# Editing a minibinder against a MORN repeat variant

The target is a MORN repeat variant from Candidatus Izimaplasma bacterium HR2, or possibly one domain of it.

Target sequence: MKLKGIDLIGEYTIKYFDDYLEILDENNNRIYYENSYDYWTKREYDECNNEIYFENSDKYWFRKEFDKNNNQIYFEDSDRFWIKREFDKNNNEIYYENSRGIIIGNRPKEVKQYTVAELEKLLNQKIEIIAES

Starting minibinder: MKEKYEKEKKEIEAAMDKLGYTTKEFGEKLEELDGLINQIGGPIFEASSEEEQKERLKLIEQLLKELREIYERLKKKFQ

This is the structural model for those sequences.
Amino acid sequence: MKLKGIDLIGEYTIKYFDDYLEILDENNNRIYYENSYDYWTKREYDECNNEIYFENSDKYWFRKEFDKNNNQIYFEDSDRFWIKREFDKNNNEIYYENSRGIIIGNRPKEVKQYTVAELEKLLNQKIEIIAES
Amino acid sequence: MKEKYEKEKKEIEAAMDKLGYTTKEFGEKLEELDGLINQIGGPIFEASSEEEQKERLKLIEQLLKELREIYERLKKKFQ
Repeated sequence: MKLKGIDLIGEYTIKYFDDYLEILDENNNRIYYENSYDYWTKREYDECNNEIYFENSDKYWFRKEFDKNNNQIYFEDSDRFWIKREFDKNNNEIYYENSRGIIIGNRPKEVKQYTVAELEKLLNQKIEIIAES
Repeated sequence: MKEKYEKEKKEIEAAMDKLGYTTKEFGEKLEELDGLINQIGGPIFEASSEEEQKERLKLIEQLLKELREIYERLKKKFQ
């Protein structure tokens, strides 16, 4: 069977319904959907079964990134819309920023910035800053 | 309050997933909604004024309403 939006290789489960079909991966994640109206979607998942990619027949796509605790830290779509998030050690969202200019919260602690003179005074010694390549 | 909105978001998300269809409008609104809900009771939300907290809750409710309207429109398309 030739699918409108995907070429399949490997092991999959296909479910047929009256007006649409679904294809599942080995973890029962839906990786493909197609209906009788020429609409399709496809999705990709990471090893923790988080959705990391989506695309449909209307040329819309998005992608997501997750941290080690499965918090969503990044979203981007085909319209240049993006969201960045940061979480603390207790998985509380502490920073949110998006491409429409909304910024909420504070970024994680930044290293304090010093001039060389300030740092020499603090350390009571001369220092030299060298470049790395 | 957070649990109420999480439940409502999960319900509309599950309903749309059963349809097997989504749009740019739904996807972007869902992501914005998720961010706002996750902040309830957290450090960002608690640091904001009472007025700001109320405005964020109103925005959450408006996004939920808009997501339901998108769902109902698409549901009719597939009947």

All structures here were computed, and every change in binding is a model's prediction rather than a measurement.

## I44N

I44N, in the binder's third helix, left predicted binding about the same and was not kept. Isoleucine had rested against the target's I94, I104 and G105. Asparagine stayed against G105 and hydrogen-bonded to the backbone of I94, perhaps offsetting the lost nonpolar contact. The binder's P43 also left the target's N92.

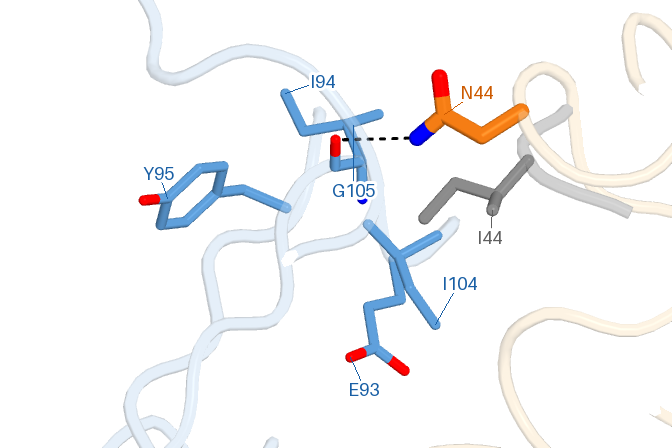
I44N beside target I94, I104 and G105, with the old side chain gray, the new one orange and target residues blue. Each close-up shows one of several predicted models, with close polar atoms joined by dashes; the description keeps to bonds found in a majority of the models.

## P43R

Predicted affinity fell with P43R. This third-helix proline had lain against the target's loop residue N92, whereas the mutant could not be placed reliably. A compact, rigid ring may suit the site better than a long, charged chain.

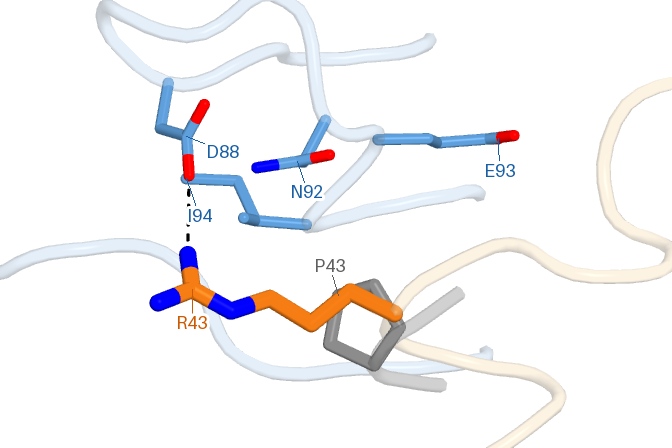
P43R near target N92, E93 and I94.

## E32P

E32P, in the second helix, weakened predicted binding. Glutamate had only grazed the target's I83, Y96 and R100, yet the mutant's placement was uncertain. Proline lacks a backbone amide hydrogen and may have distorted the helix.

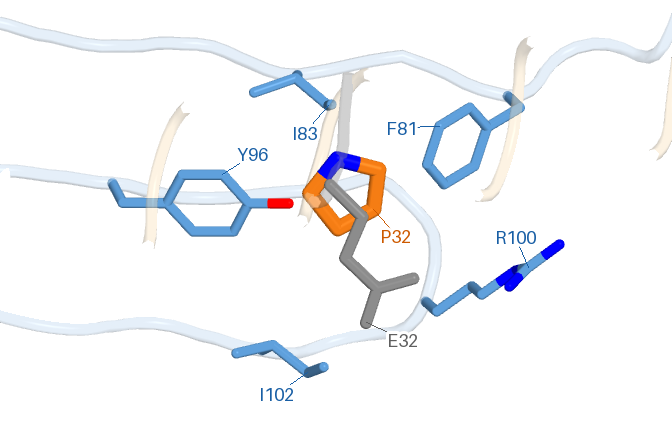
E32P near target I83, Y96 and R100.

## L59A

L59A made little difference to predicted affinity and was set aside. Neither side chain at this fourth-helix position touched the target consistently. The binder's E31 lost its salt bridge to target R85, apparently at little cost.

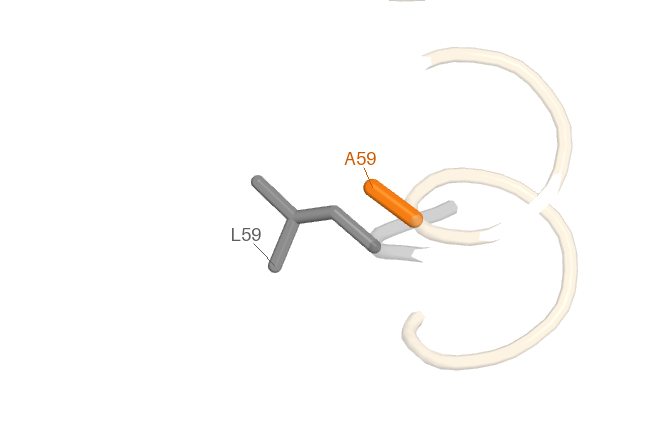
L59A, with no target residue close enough to draw.

## R56H

With R56H, also in the fourth helix, predicted binding held steady. Arginine had just brushed the target's I104, and histidine made no lasting contact, so there was probably little to lose. The starting design remained the best so far.

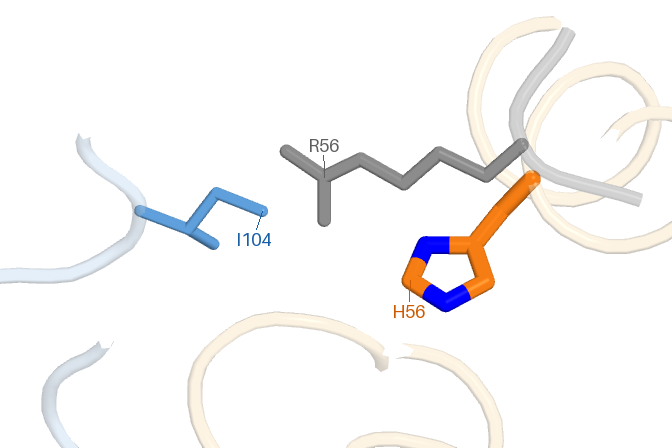
R56H near target I104.

## G27S

G27S strengthened predicted binding. Glycine, in the second helix, had scarcely reached the target's Y60, while serine nestled against both Y60 and F62. A small side chain probably filled space beside these aromatic strand residues. Elsewhere, binder I44 gained contact with target E93, and binder E31 lost its salt bridge to target R85. This mutant became the best design so far.

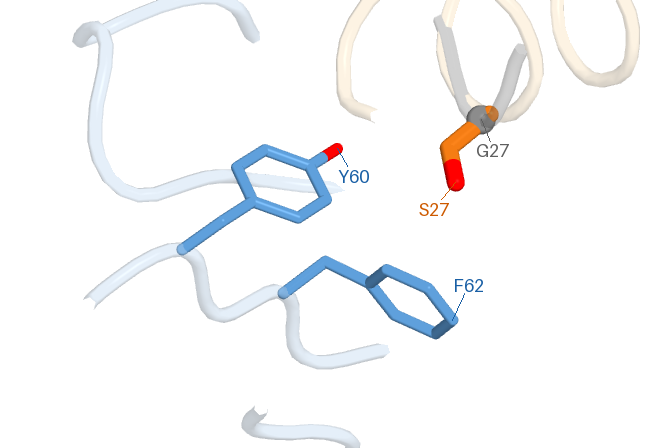
G27S beside target Y60 and F62.

## E31R

Predicted affinity fell sharply with E31R. From the second helix, glutamate had formed a salt bridge with the target's K64, hydrogen-bonded to Q72, leaned on F75 and made a backbone hydrogen bond with R85. The mutant had no dependable bound arrangement. Reversing the charge near K64 and R85 plausibly turned attraction into repulsion.

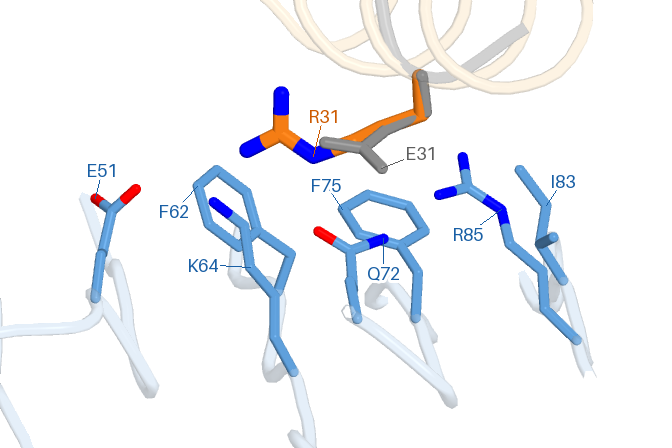
E31R among target K64, Q72, F75 and R85.

## E28M

E28M lowered predicted affinity. This second-helix glutamate had touched the target's D77 and F81 and paired with R100, despite lying near the like charges of D77 and D79. Methionine retained only F81, and binder I44 lost contact with target E93. The salt bridge seemed to be worth more than relief from repulsion.

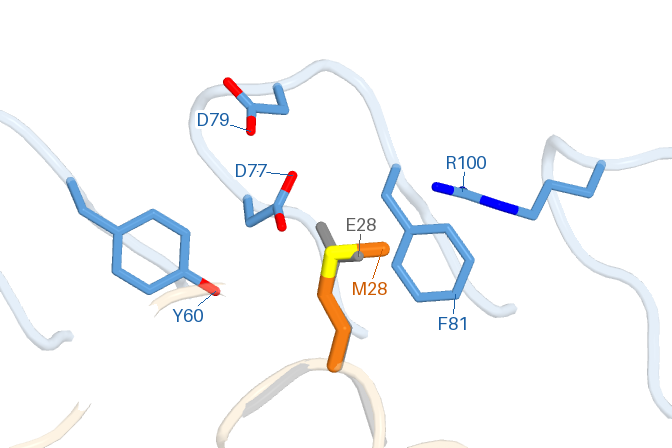
E28M among target D77, D79, F81 and R100.

## L19H

Predicted binding was essentially unchanged by L19H, in the first helix, and leucine stayed. It had made only glancing contact with the target's Y33. The mutant formed a backbone hydrogen bond there, but so had the starting design, suggesting that the bond did not require histidine.

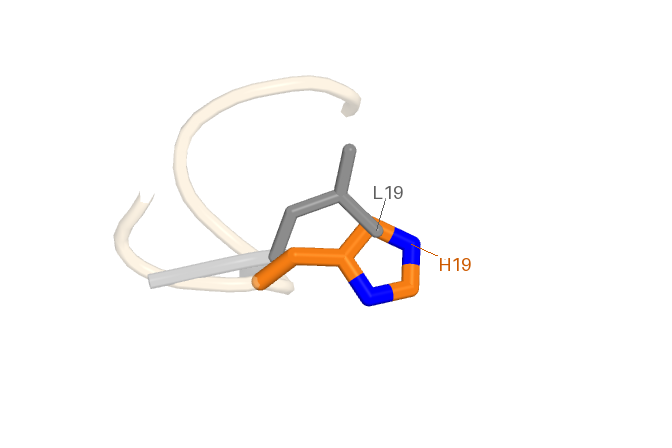
L19H, with no target residue close enough to draw.

## F78Y

Predicted affinity rose with F78Y, in the fourth helix. Although F78 had touched the target's Y37 in the starting design, it no longer had a consistent contact, and neither did tyrosine. The contacts therefore did not explain the gain. The best design so far now carried G27S and F78Y.

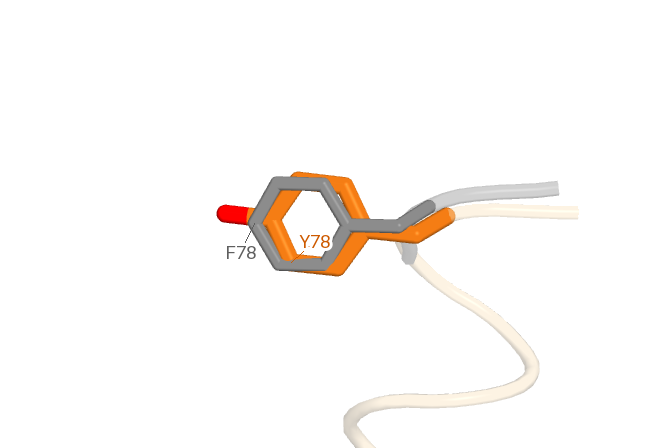
F78Y, with no target residue close enough to draw.

## D17Q

D17Q made predicted binding much weaker. Aspartate, in the first helix, had held the target's loop residue R30 through a salt bridge and a backbone hydrogen bond. Neutral glutamine kept only the latter, pointing to the importance of the charge. Farther away, binder Q39 lost its hydrogen bond to target E93, and binder I44 lost contact with target Y95.

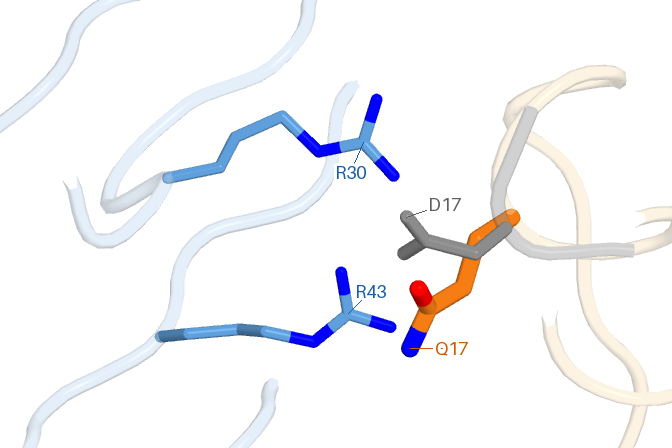
D17Q near target R30 and R43.

## E31D

E31D caused a steep fall in predicted affinity. Where glutamate had engaged the target's K64, Q72, F75 and R85, the mutant yielded no trustworthy complex. Aspartate has the same charge but is one methylene shorter. Together with E31R, this suggested that the position needed both negative charge and reach.

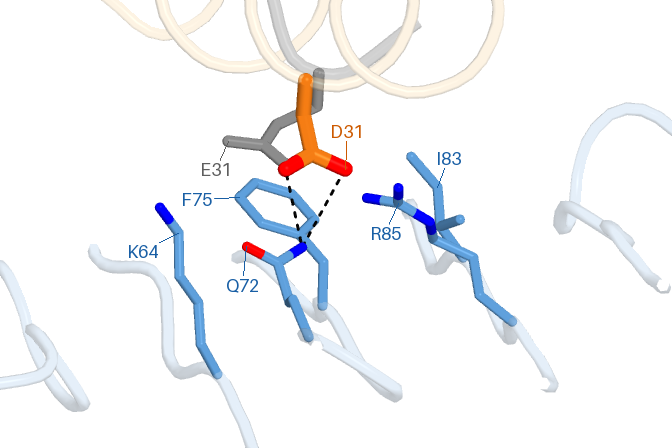
E31D among target K64, Q72, F75 and R85.

## K24H

Predicted binding was weaker with K24H, in the second helix. Both side chains lay against the target's Y60 and D79, but only lysine formed a salt bridge with D79. Histidine, shorter and usually uncharged, was probably a poor partner for that acidic loop residue.

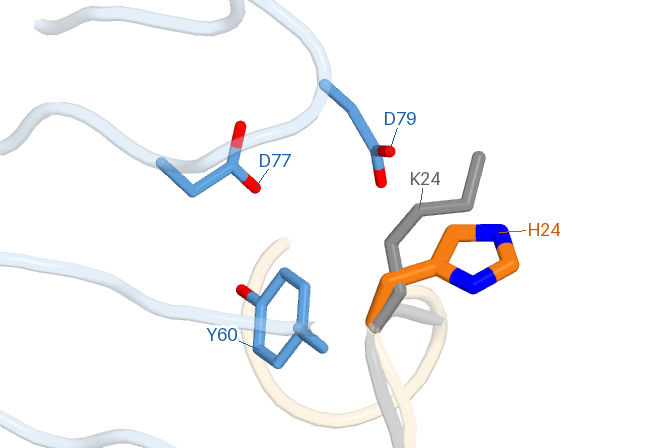
K24H beside target Y60, D77 and D79.

## D17T

With D17T, predicted affinity dropped steeply. Threonine hardly met the target's R30, losing aspartate's salt bridge and the backbone hydrogen bond. Both neutral replacements had now been costly, strengthening the case for an acid here.

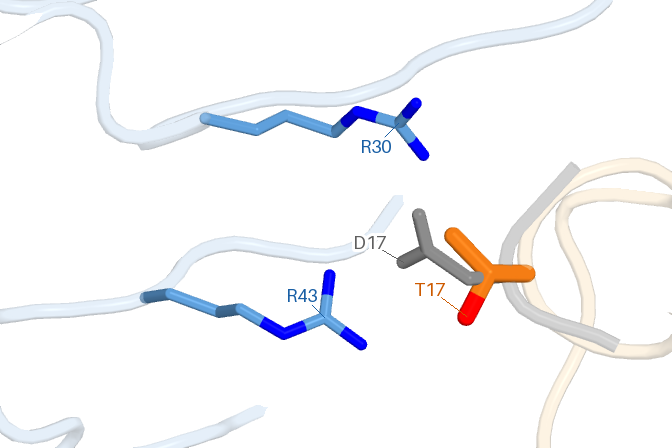
D17T near target R30 and R43.

## G35L

G35L, in the second helix, greatly weakened predicted binding. Glycine had skimmed the target's R85, E93 and Y96. Leucine pressed against Y96, but the binder's Q39 and I44 both lost hold of target E93. The bulky side chain may have propped the surfaces apart.

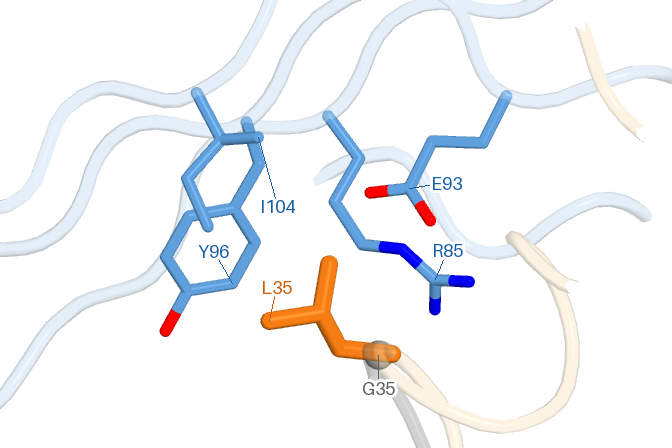
G35L beside target R85, E93 and Y96.

## E32H

Predicted binding was far weaker with E32H. In the best design so far, glutamate rested on the target's F81 and formed a salt bridge with R100. Histidine only brushed I83, Y96 and I102, and binder I44 lost contact with target E93 and Y95. Like proline, it removed the negative charge near R100, which probably contributed to the loss.

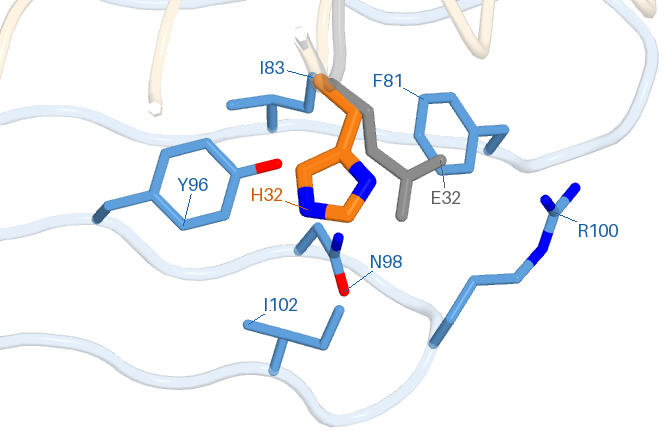
E32H among target F81, I83, Y96, R100 and I102.

## R56F

R56F reduced predicted affinity. Arginine by now lay against the target's I104, which phenylalanine only grazed. Binder D17 gained a salt bridge to target R43, but binder I44 slipped from target E93 and Y95. Histidine had been tolerated when the I104 contact was marginal, so arginine may have mattered only once that contact had formed.

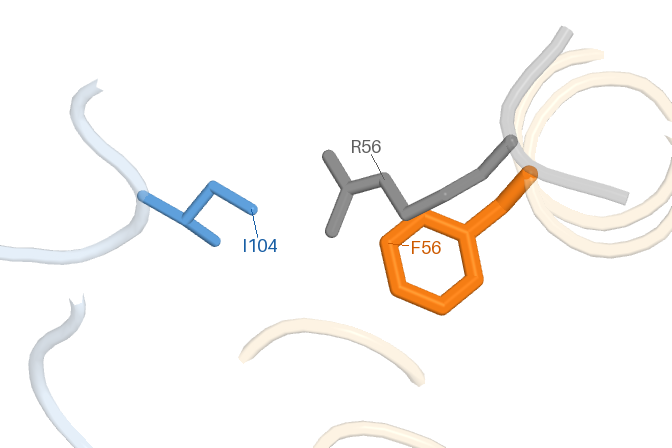
R56F near target I104.

## G35A

G35A made predicted binding stronger. Alanine settled against the target's R85 and Y96, which glycine had scarcely touched. Binder N38 gained a hydrogen bond to target E93, although binder I44 lost contact with target Y95. A methyl group seemed to fill a gap too tight for leucine, and alanine also favors helices. The edit joined G27S and F78Y in the best design so far.

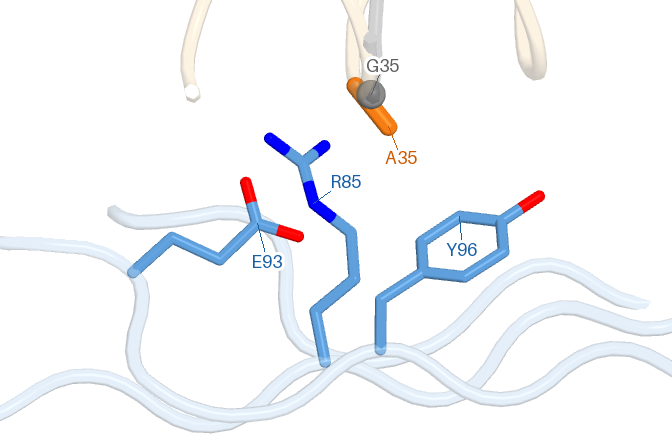
G35A beside target R85, E93 and Y96.

## A35V

Predicted affinity fell with A35V. Valine kept alanine's contacts with the target's R85 and Y96 and added I83, while binder I44 regained target Y95. However, binder N38 lost its hydrogen bond to target E93. As with leucine, extra bulk appeared to disturb neighboring interactions, and alanine stayed.

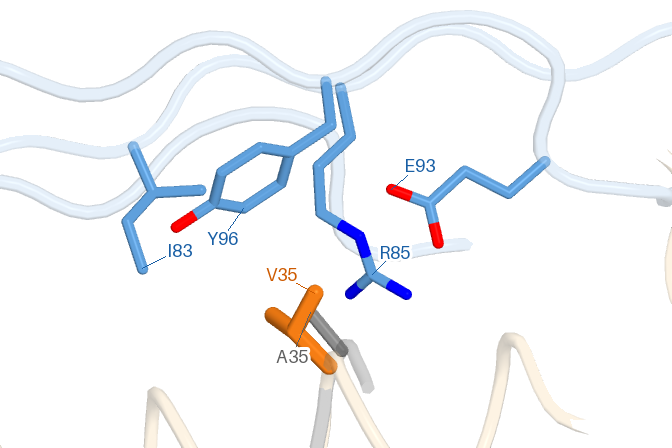
A35V among target I83, R85, E93 and Y96.

## The resulting design

The best design overall combined G27S, G35A and F78Y. Its predicted binding was much stronger than that of the starting design, and its interface was modelled with confidence.

Final sequence: MKEKYEKEKKEIEAAMDKLGYTTKEFSEKLEELDALINQIGGPIFEASSEEEQKERLKLIEQLLKELREIYERLKKKYQ

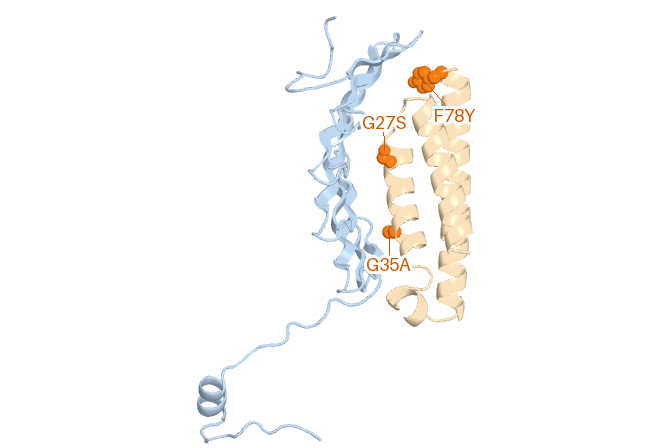
The final complex, with the target pale blue, the binder pale orange and the side chains changed by G27S, G35A and F78Y as orange spheres.

## What this target wants from a binder

The predictions favored a second helix laid against the target's strands, with well-matched charges. On the binder, E31 needed to reach target K64, E28 and E32 paired with target R100, and K24 paired with target D79. From the first helix, D17 supplied an acid for target R30. Every replacement tried at these positions weakened predicted binding, even the shortening of E31 to aspartate.

Small side chains were favored where the helix approached aromatic residues: serine at binder position 27, against target Y60 and F62, and alanine at 35, against target R85 and Y96. The predictions also preferred P43 beside target N92, R56 over phenylalanine beside target I104 and, for unclear reasons, tyrosine at 78. Binder positions 19, 44 and 59 tolerated the edits tried. Binder Y21, T22, D34, N38 and Q39 also contacted the target but were never varied.

The modelled results argued against removing or reversing the paired charges, placing proline within the second helix, or using valine or leucine at position 35, where added contact came at the expense of neighboring interactions.